The target is the bacterial antitoxin ParD: MANAEKISIALPSEMVHIIRIAVATGEYASSSEVVRDALRDWIYKNSLRQKKMSELRQLWKEAISDKTPASSMDDVLNRLENKYQVMADKADAKK

The starting minibinder is: LELSPENIEKIFDLLMQIVEQFDESDPIDAFKVVKAIMKAAQKAPAENSWKVLLEVAGKLIPGARELFEEELKKLEEEEEEKKKNN

Computed backbone of the complex, before any changes:
């Protein structure tokens, strides 16, 4: 048996029931595996957010330092609007 | 604030990705949020523009307040260190 560190958490009884069903049906080998799987997703999402924030700060820093001839922000945003309007129309169609 | 088209597009696309992590609304709603963030930051002087971006993004992106407030706190600590050195 691996020597895992333990933490104690309290879960709503409805959530505990759902976890037990997932084990009883064979979807997971144990309650610990259910929780570990959920935490893996959380850890990944959290690290991705921090990475994107670091990239955003760097891009902003470079953009302010860049002396390339500027364009109106409104002009650039008008070009981008069509891209995101098409994506929004597709999202509405899924409803 | 004067940014090149390429830099505006890179920053806009990354902000769109961040918004989509917190809000699965359709992309035009996310576009409107990011547009508001970019325009607010554009009006600030270059030295303050990052701080303004963090403040506005934390207010406008649903569920992202804690992420942007954490970054704002880091920035304020850096500014205090600069004052000590100058």
């Amino acid at each position: 048996m691996a020597n895992a560190e333990k933490i104690s958490i309290a879960l709503p009884s409805e959530m505990v029931h759902i976890i037990r069903i997932a084990v009883a049906t064979g979807e997971y080998a144990s309650s610990s595996e259910v929780v570990r799987d959920a935490l893996r997703d959380w850890i990944y999402k959290n690290s991705l957010r921090q990475k994107k924030m670091s990239e955003l700060r760097q891009l902003w820093k470079e953009a302010i330092s860049d002396k390339t001839p500027a364009s109106s922000m409104d002009d650039v945003l008008n070009r981008l609007e069509n891209k995101y309007q098409v994506m929004a129309d597709k999202a509405d169609a899924k409803k | 604030l004067e940014l090149s088209p390429e830099n505006i597009e890179k920053i806009f696309d990354l902000l769109m990705q961040i918004v989509e992590q917190f809000d699965e609304s359709d992309p035009i709603d996310a576009f409107k949020v990011v547009k508001a963030i970019m325009k607010a930051a554009q009006k600030a002087p270059a030295e303050n523009s990052w701080k303004v971006l963090l403040e506005v993004a934390g207010k406008l992106i649903p569920g992202a307040r804690e992420l942007f407030e954490e970054e704002l706190k880091k920035l304020e600590e850096e500014e205090e260190e600069k004052k000590k050195n100058n």

All structures and binding outcomes here are computed predictions, not experimental measurements.

## Step 1: Helices 1 and 4

The first mutations are K10->V/L15->F/L67->F. In the starting binder, our first parent, these positions touch ParD's L59, L56 and M53, respectively. Predicted binding is about the same, so the parent stays. Each position keeps its partner, and F67 also reaches the target's R49, with no evident net benefit.

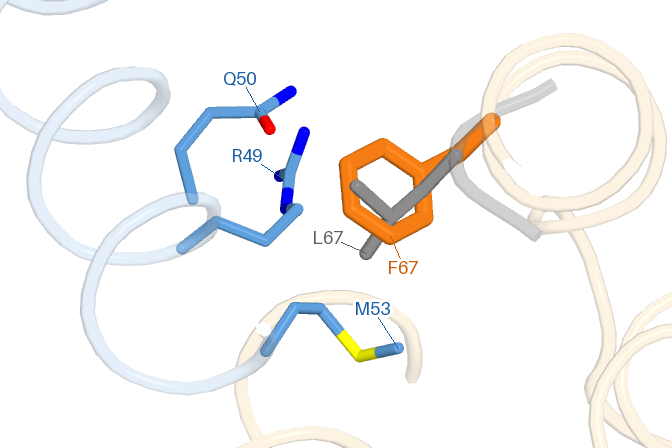
L67->F near ParD's R49, Q50 and M53, with the old side chain gray, the new one orange and target residues blue. Throughout, dashed lines are the polar contacts of just the one model drawn; the text counts only contacts that most of the models share.

## Step 2: A proline in helix 2

P27->I replaces a proline lying against ParD's M87 and A88. The variant outperforms the parent in silico and takes its place. Isoleucine keeps those neighbors and adds the target's Y84, probably helping by covering more of this nonpolar patch.

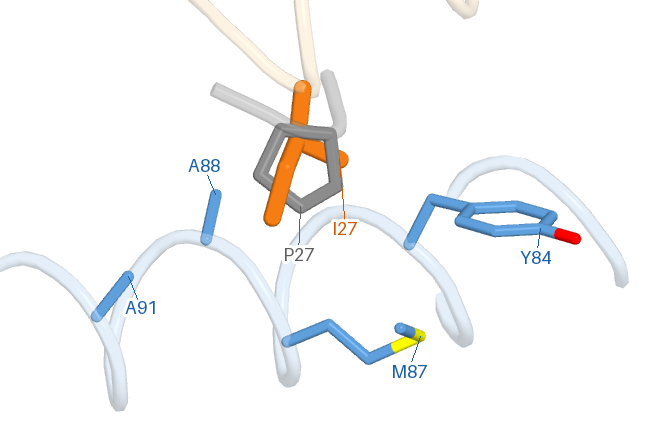
P27->I beside ParD's Y84, M87 and A88.

## Step 3: Neighbors on helix 1

E9->K/K10->E/I11->A swaps two charges and shortens a side chain. E9 contacts ParD's L80 and K83, K10 its L59, and I11 its L59 and W60. This is a far poorer predicted binder, with no reliable placement on the target. A broken salt bridge and lost hydrophobic packing could both contribute.

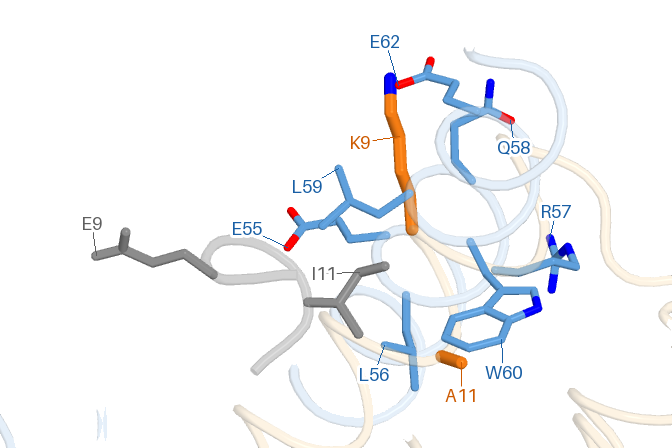
E9->K and I11->A, overlaid on the parent's pose, with ParD's L56, L59 and W60.

## Step 4: Positions 5 and 13

In P5->V/D13->Y, the old proline touches ParD's S71, while the aspartate forms a salt bridge with its K83 and a hydrogen bond with its Y84. The pair underperforms in silico. V5 meets the target's V76, but Y13 only grazes the surface, so losing the aspartate's polar bonds is a likely cost.

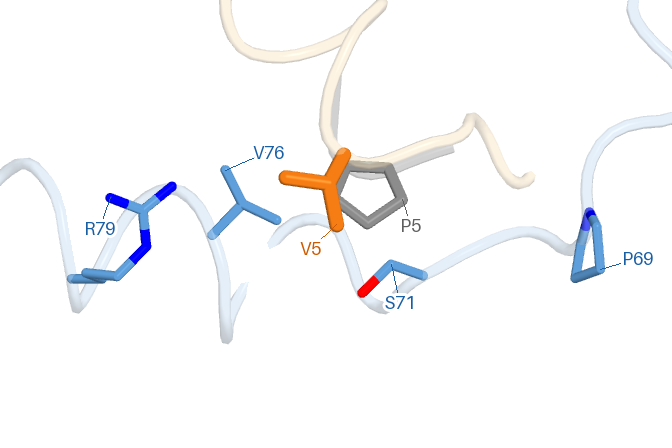
P5->V near ParD's S71 and V76.

## Step 5: Opposite ends of the interface

P5->A/I28->M changes the proline beside ParD's S71 and an isoleucine resting on its Q85 and A88. The result is a better predicted binder and becomes the parent. A5 makes a backbone hydrogen bond to the target's S71, and M28 extends its packing to Y84. Either could help, and this step cannot separate them.

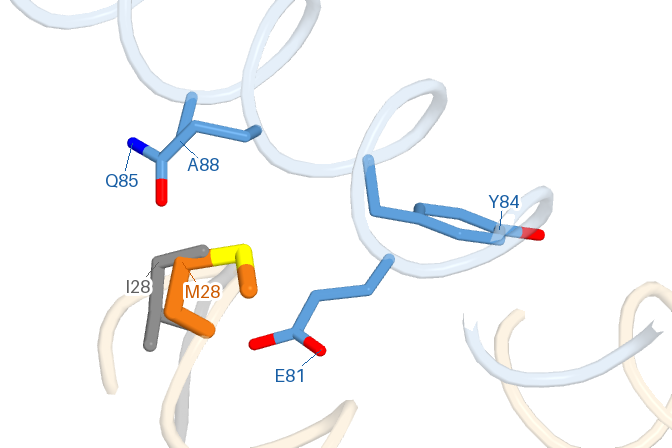
I28->M among ParD's Y84, Q85 and A88.

## Step 6: Amide to acid

Q21->E puts a charge where glutamine lies against ParD's L48 and K52. The prediction hardly moves, and the parent stays. Glutamate forms salt bridges with the target's R49 and K52, but the binder's Q17 lets go of K52, perhaps cancelling the gain.

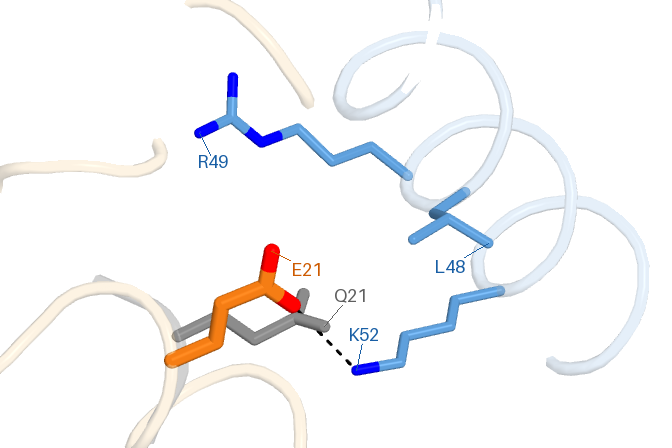
Q21->E beside ParD's L48, R49 and K52.

## Step 7: Lysine to leucine

K39->L replaces a helix 2 lysine that pairs with ParD's D74 and leans on its L77. The variant ties in silico and is not kept. Leucine retains only the L77 contact, suggesting that the salt bridge is dispensable.

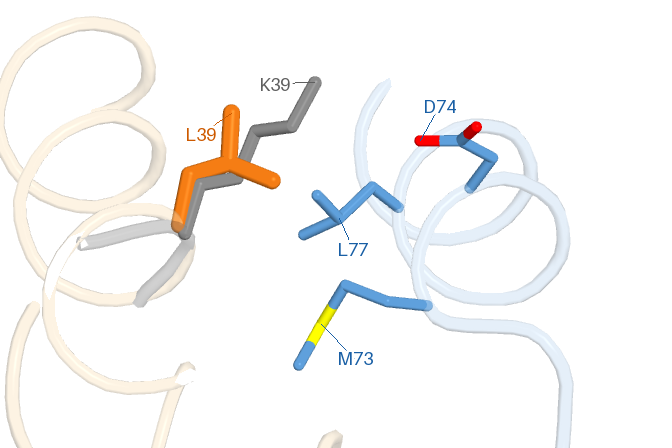
K39->L near ParD's M73, D74 and L77.

## Step 8: The middle of helix 1

Next comes I11->F/L14->P. I11 sits against ParD's L59 and W60, and L14 against its K52, E55, L56 and L59. Together the mutations make a poorer predicted binder. F11 adds the target's L56 to its partners, while P14 touches only L56. Proline, which tends to disrupt helices, is the likelier culprit.

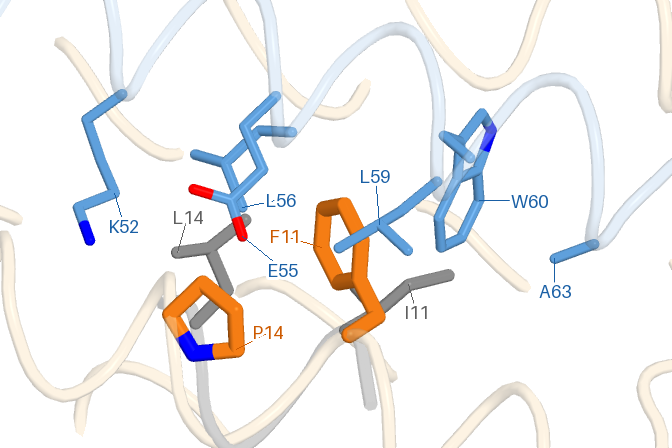
L14->P and I11->F facing ParD's K52, L56, L59 and W60.

## Step 9: Helices 1 and 3

E9->V/L53->R/L54->T alters a glutamate contacting ParD's V76, R79 and L80, and leucines touching its W60 and M53, respectively. The variant underperforms badly in silico. No dependable complex emerges, so the cause is uncertain, but putting charged and polar groups into hydrophobic positions is a plausible one.

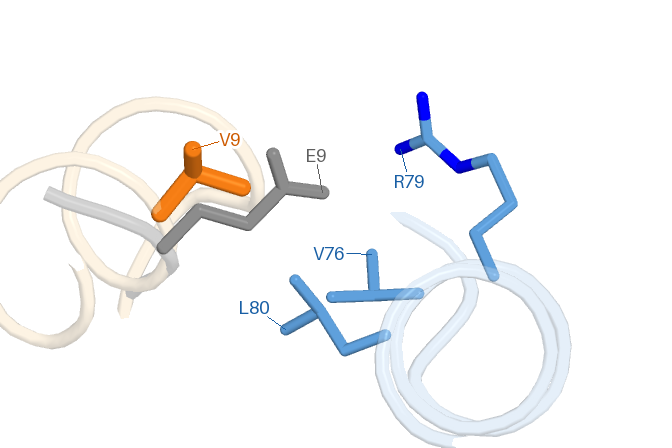
E9->V with ParD's V76, R79 and L80.

## Step 10: The N-terminus and two acids

With L1->F/E9->K/D13->P, the original residues touch ParD's W60 (L1), pair with its R79 (E9), and bond to its K83 and Y84 (D13). The outcome is a poorer predicted binder. F1 gains the target's I64, but both salt bridges vanish. These basic target residues probably prefer acidic partners, and proline may also strain the helix.

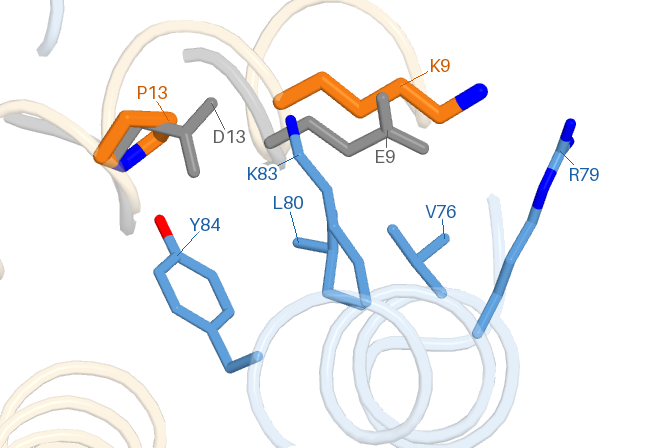
E9->K and D13->P opposite ParD's R79, K83 and Y84.

## Step 11: Smaller side chains

A5->G/F12->M/S49->A involves A5's backbone bond to ParD's S71, F12's packing against its L77, L80 and Y84, and S49's hydrogen bond to its W60. Modelled binding holds level, leaving the parent in place. G5 keeps the backbone bond, M12 still covers L77 and L80, and A49 still touches W60, which apparently suffices.

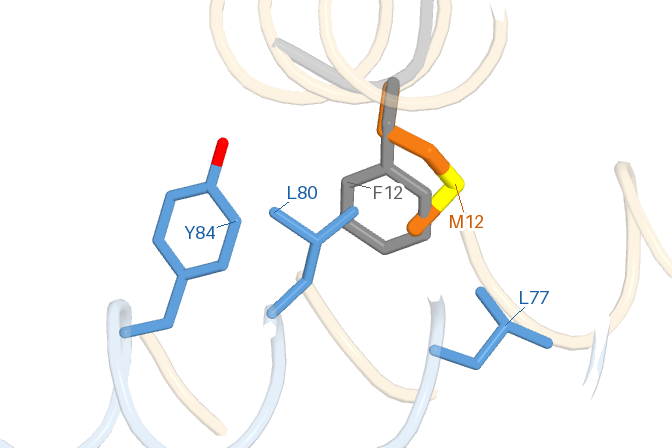
F12->M against ParD's L77, L80 and Y84.

## Step 12: Three polar residues

Q17->H/K39->L/S49->G replaces residues bonded to ParD's K52, D74 and W60, respectively. In silico it is a draw, and the parent stands. H17 and G49 merely brush their partners, while L39 rests on the target's L77. These polar bonds seem to contribute little.

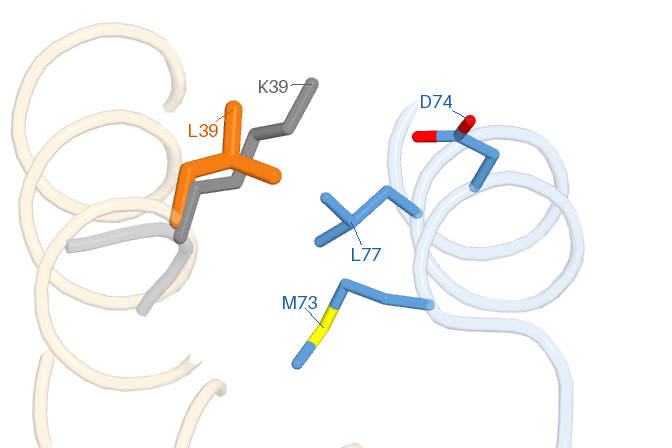
K39->L alongside ParD's D74 and L77.

## Step 13: Positions 17 and 41

Before Q17->D/A41->V, the glutamine hydrogen-bonds to ParD's K52 and the alanine touches its W60. Predicted binding is essentially unchanged, so neither mutation carries forward. D17 forms a salt bridge with K52 and V41 stays on W60, apparently an even exchange.

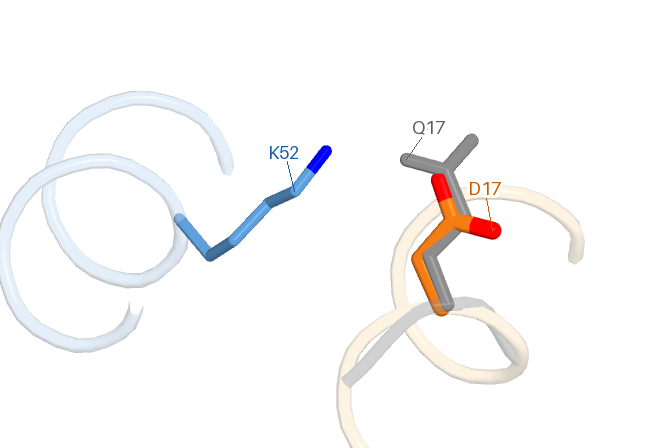
Q17->D next to ParD's K52.

## Step 14: Loops and helix 2

In L1->Q/M28->I/P45->G, L1 starts on ParD's W60 and M28 on its Y84, Q85 and A88, while P45 has no lasting partner. The variant matches the parent in silico and is set aside. Q1 leaves W60 and I28 loses Y84. Both contacts look optional, which cautions against crediting methionine alone for step 5.

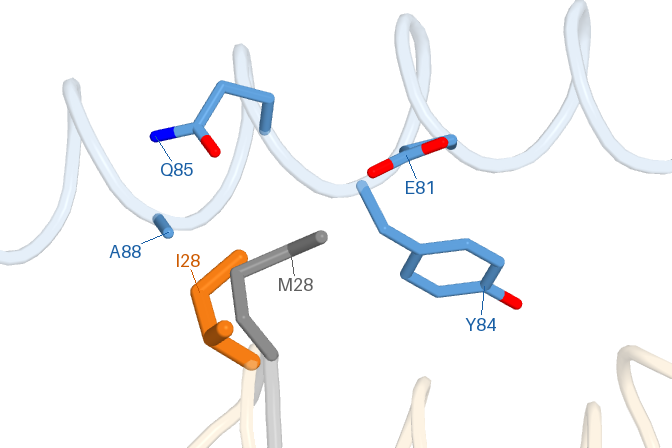
M28->I near ParD's Y84, Q85 and A88.

## Step 15: Across three helices

Q21->L/L53->M/E71->K changes a glutamine on ParD's L48 and K52, a leucine on its W60, and a glutamate that touches its M53 and pairs with its R57. This combination outperforms in silico and becomes the parent.

L21 adds packing and a backbone hydrogen bond with the target's R49. The binder's new M53 spans ParD's L56 and W60, and K71 trades the salt bridge for a hydrogen bond to ParD's Q50. Broader nonpolar packing may explain the gain, though no mutation is tested alone.

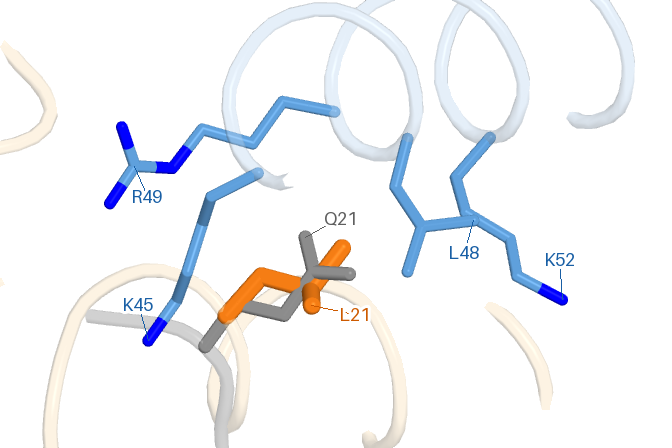
Q21->L among ParD's L48, R49 and K52.

## Step 16: Positions 1 and 28

L1->D/M28->G replaces a leucine now only skimming ParD's W60 and I64, and the methionine covering its Y84, Q85 and A88. A poorer predicted binder results. Neither new residue holds a contact. Since step 14 tolerates a polar residue at position 1, glycine's missing side chain and weak helix preference are the likelier causes.

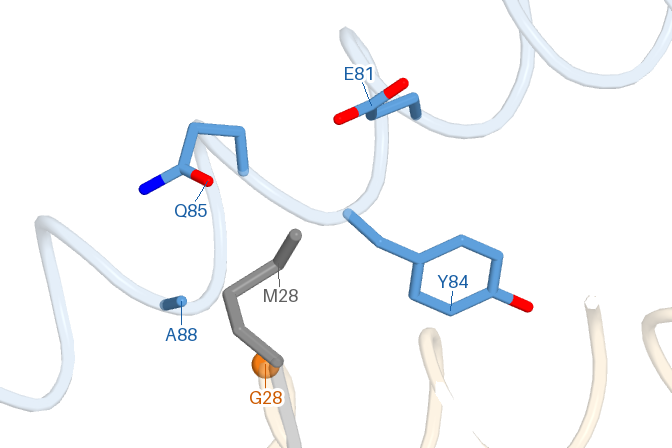
M28->G beside ParD's Y84, Q85 and A88.

## Step 17: Lysine to isoleucine

K10->I changes the lysine lying along ParD's L59. Computed binding stays about level, and the parent remains. Isoleucine touches the same leucine, suggesting that lysine's hydrocarbon stem already does the job.

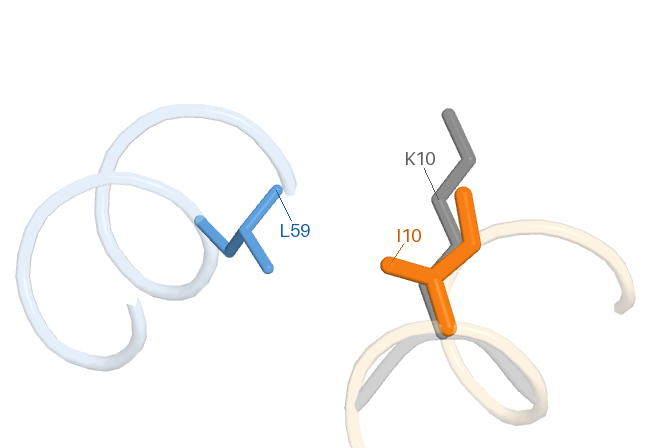
K10->I next to ParD's L59.

## Step 18: Phenylalanine to arginine

F12->R replaces the ring nestled against ParD's L77, L80 and Y84. It underperforms in silico. Arginine keeps L77 and hydrogen-bonds to Y84 but loses L80, while the binder's D13 loses its polar bonds and M16 leaves Y84. A charge seems ill suited to this hydrophobic patch.

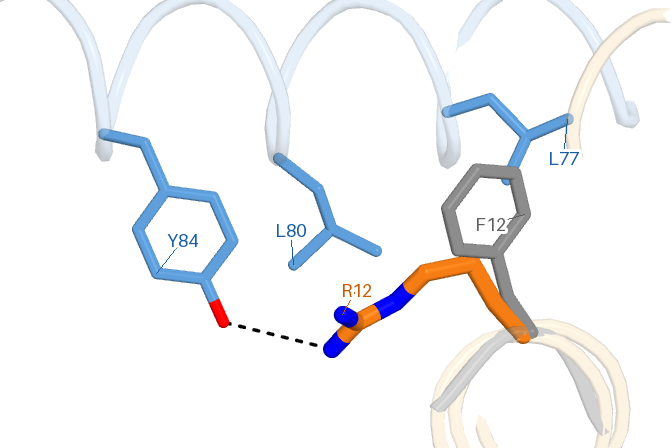
F12->R facing ParD's L77, L80 and Y84.

## Step 19: Positions 3 and 12

L3->Q/F12->M changes a loop leucine that touches ParD's A63 and bonds backbone to backbone with its S71, plus the ring on its L77, L80 and Y84. The variant is a poorer predicted binder. Q3 makes no stable contact, and M12 keeps L77 and L80. Because step 11 tolerates M12, the released loop is the stronger suspect.

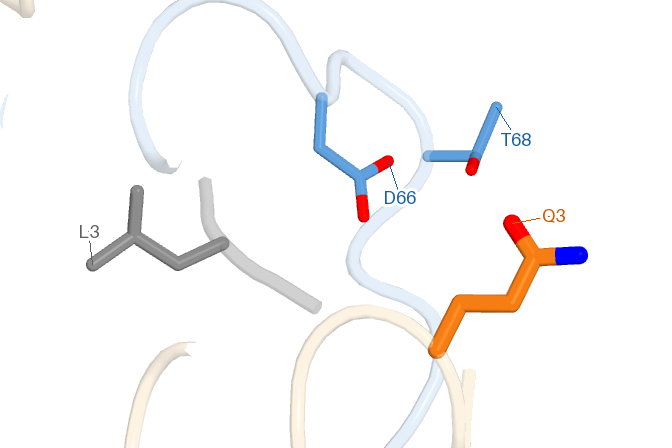
L3->Q near ParD's D66 and T68, with the parent overlaid on the new pose.

## The resulting design

The best design comes from step 15 and carries P5->A/Q21->L/P27->I/I28->M/L53->M/E71->K. It is a far better predicted binder than the starting design.

Its sequence is: LELSAENIEKIFDLLMQIVELFDESDIMDAFKVVKAIMKAAQKAPAENSWKVMLEVAGKLIPGARELFEEKLKKLEEEEEEKKKNN

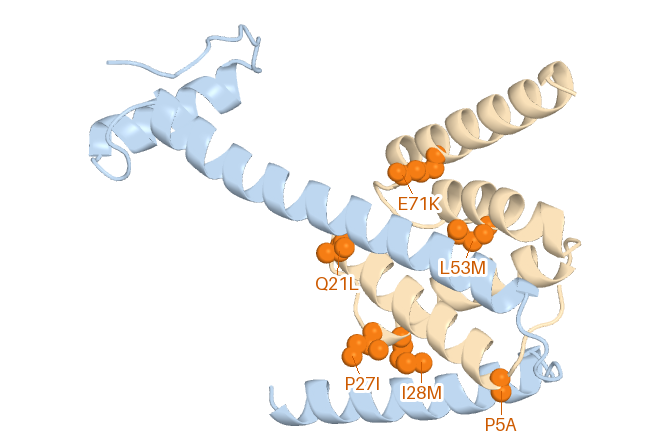
The final complex, with ParD pale blue, the binder pale orange and side chains that differ from the start as orange spheres.

## What ParD wants from a binder

The predictions favor broad hydrophobic coverage of two target regions. Around ParD's M53, L56, L59 and W60, the binder supplies I11, L14, I18, W50 and its own M53, with L21 extending toward the target's L48 and R49. Along ParD's L77 to A88, it supplies F12, I27, M28 and F31. Isoleucine at 27 is the only gain traced to a single mutation, while methionine at 12 and isoleucine at 28 appear acceptable.

The models also favor keeping the binder's acidic E9 and D13 opposite ParD's R79 and K83, and L3 anchoring the N-terminal loop. Binder positions 10, 17, 39 and 49 look more forgiving, and extra salt bridges bring no evident reward.

Arginine at binder position 12 is the clearest thing to avoid. Combined mutations also argue against prolines in the middle of helix 1, stripping down positions 11 or 28, and polar or charged residues at 3, 53 and 54.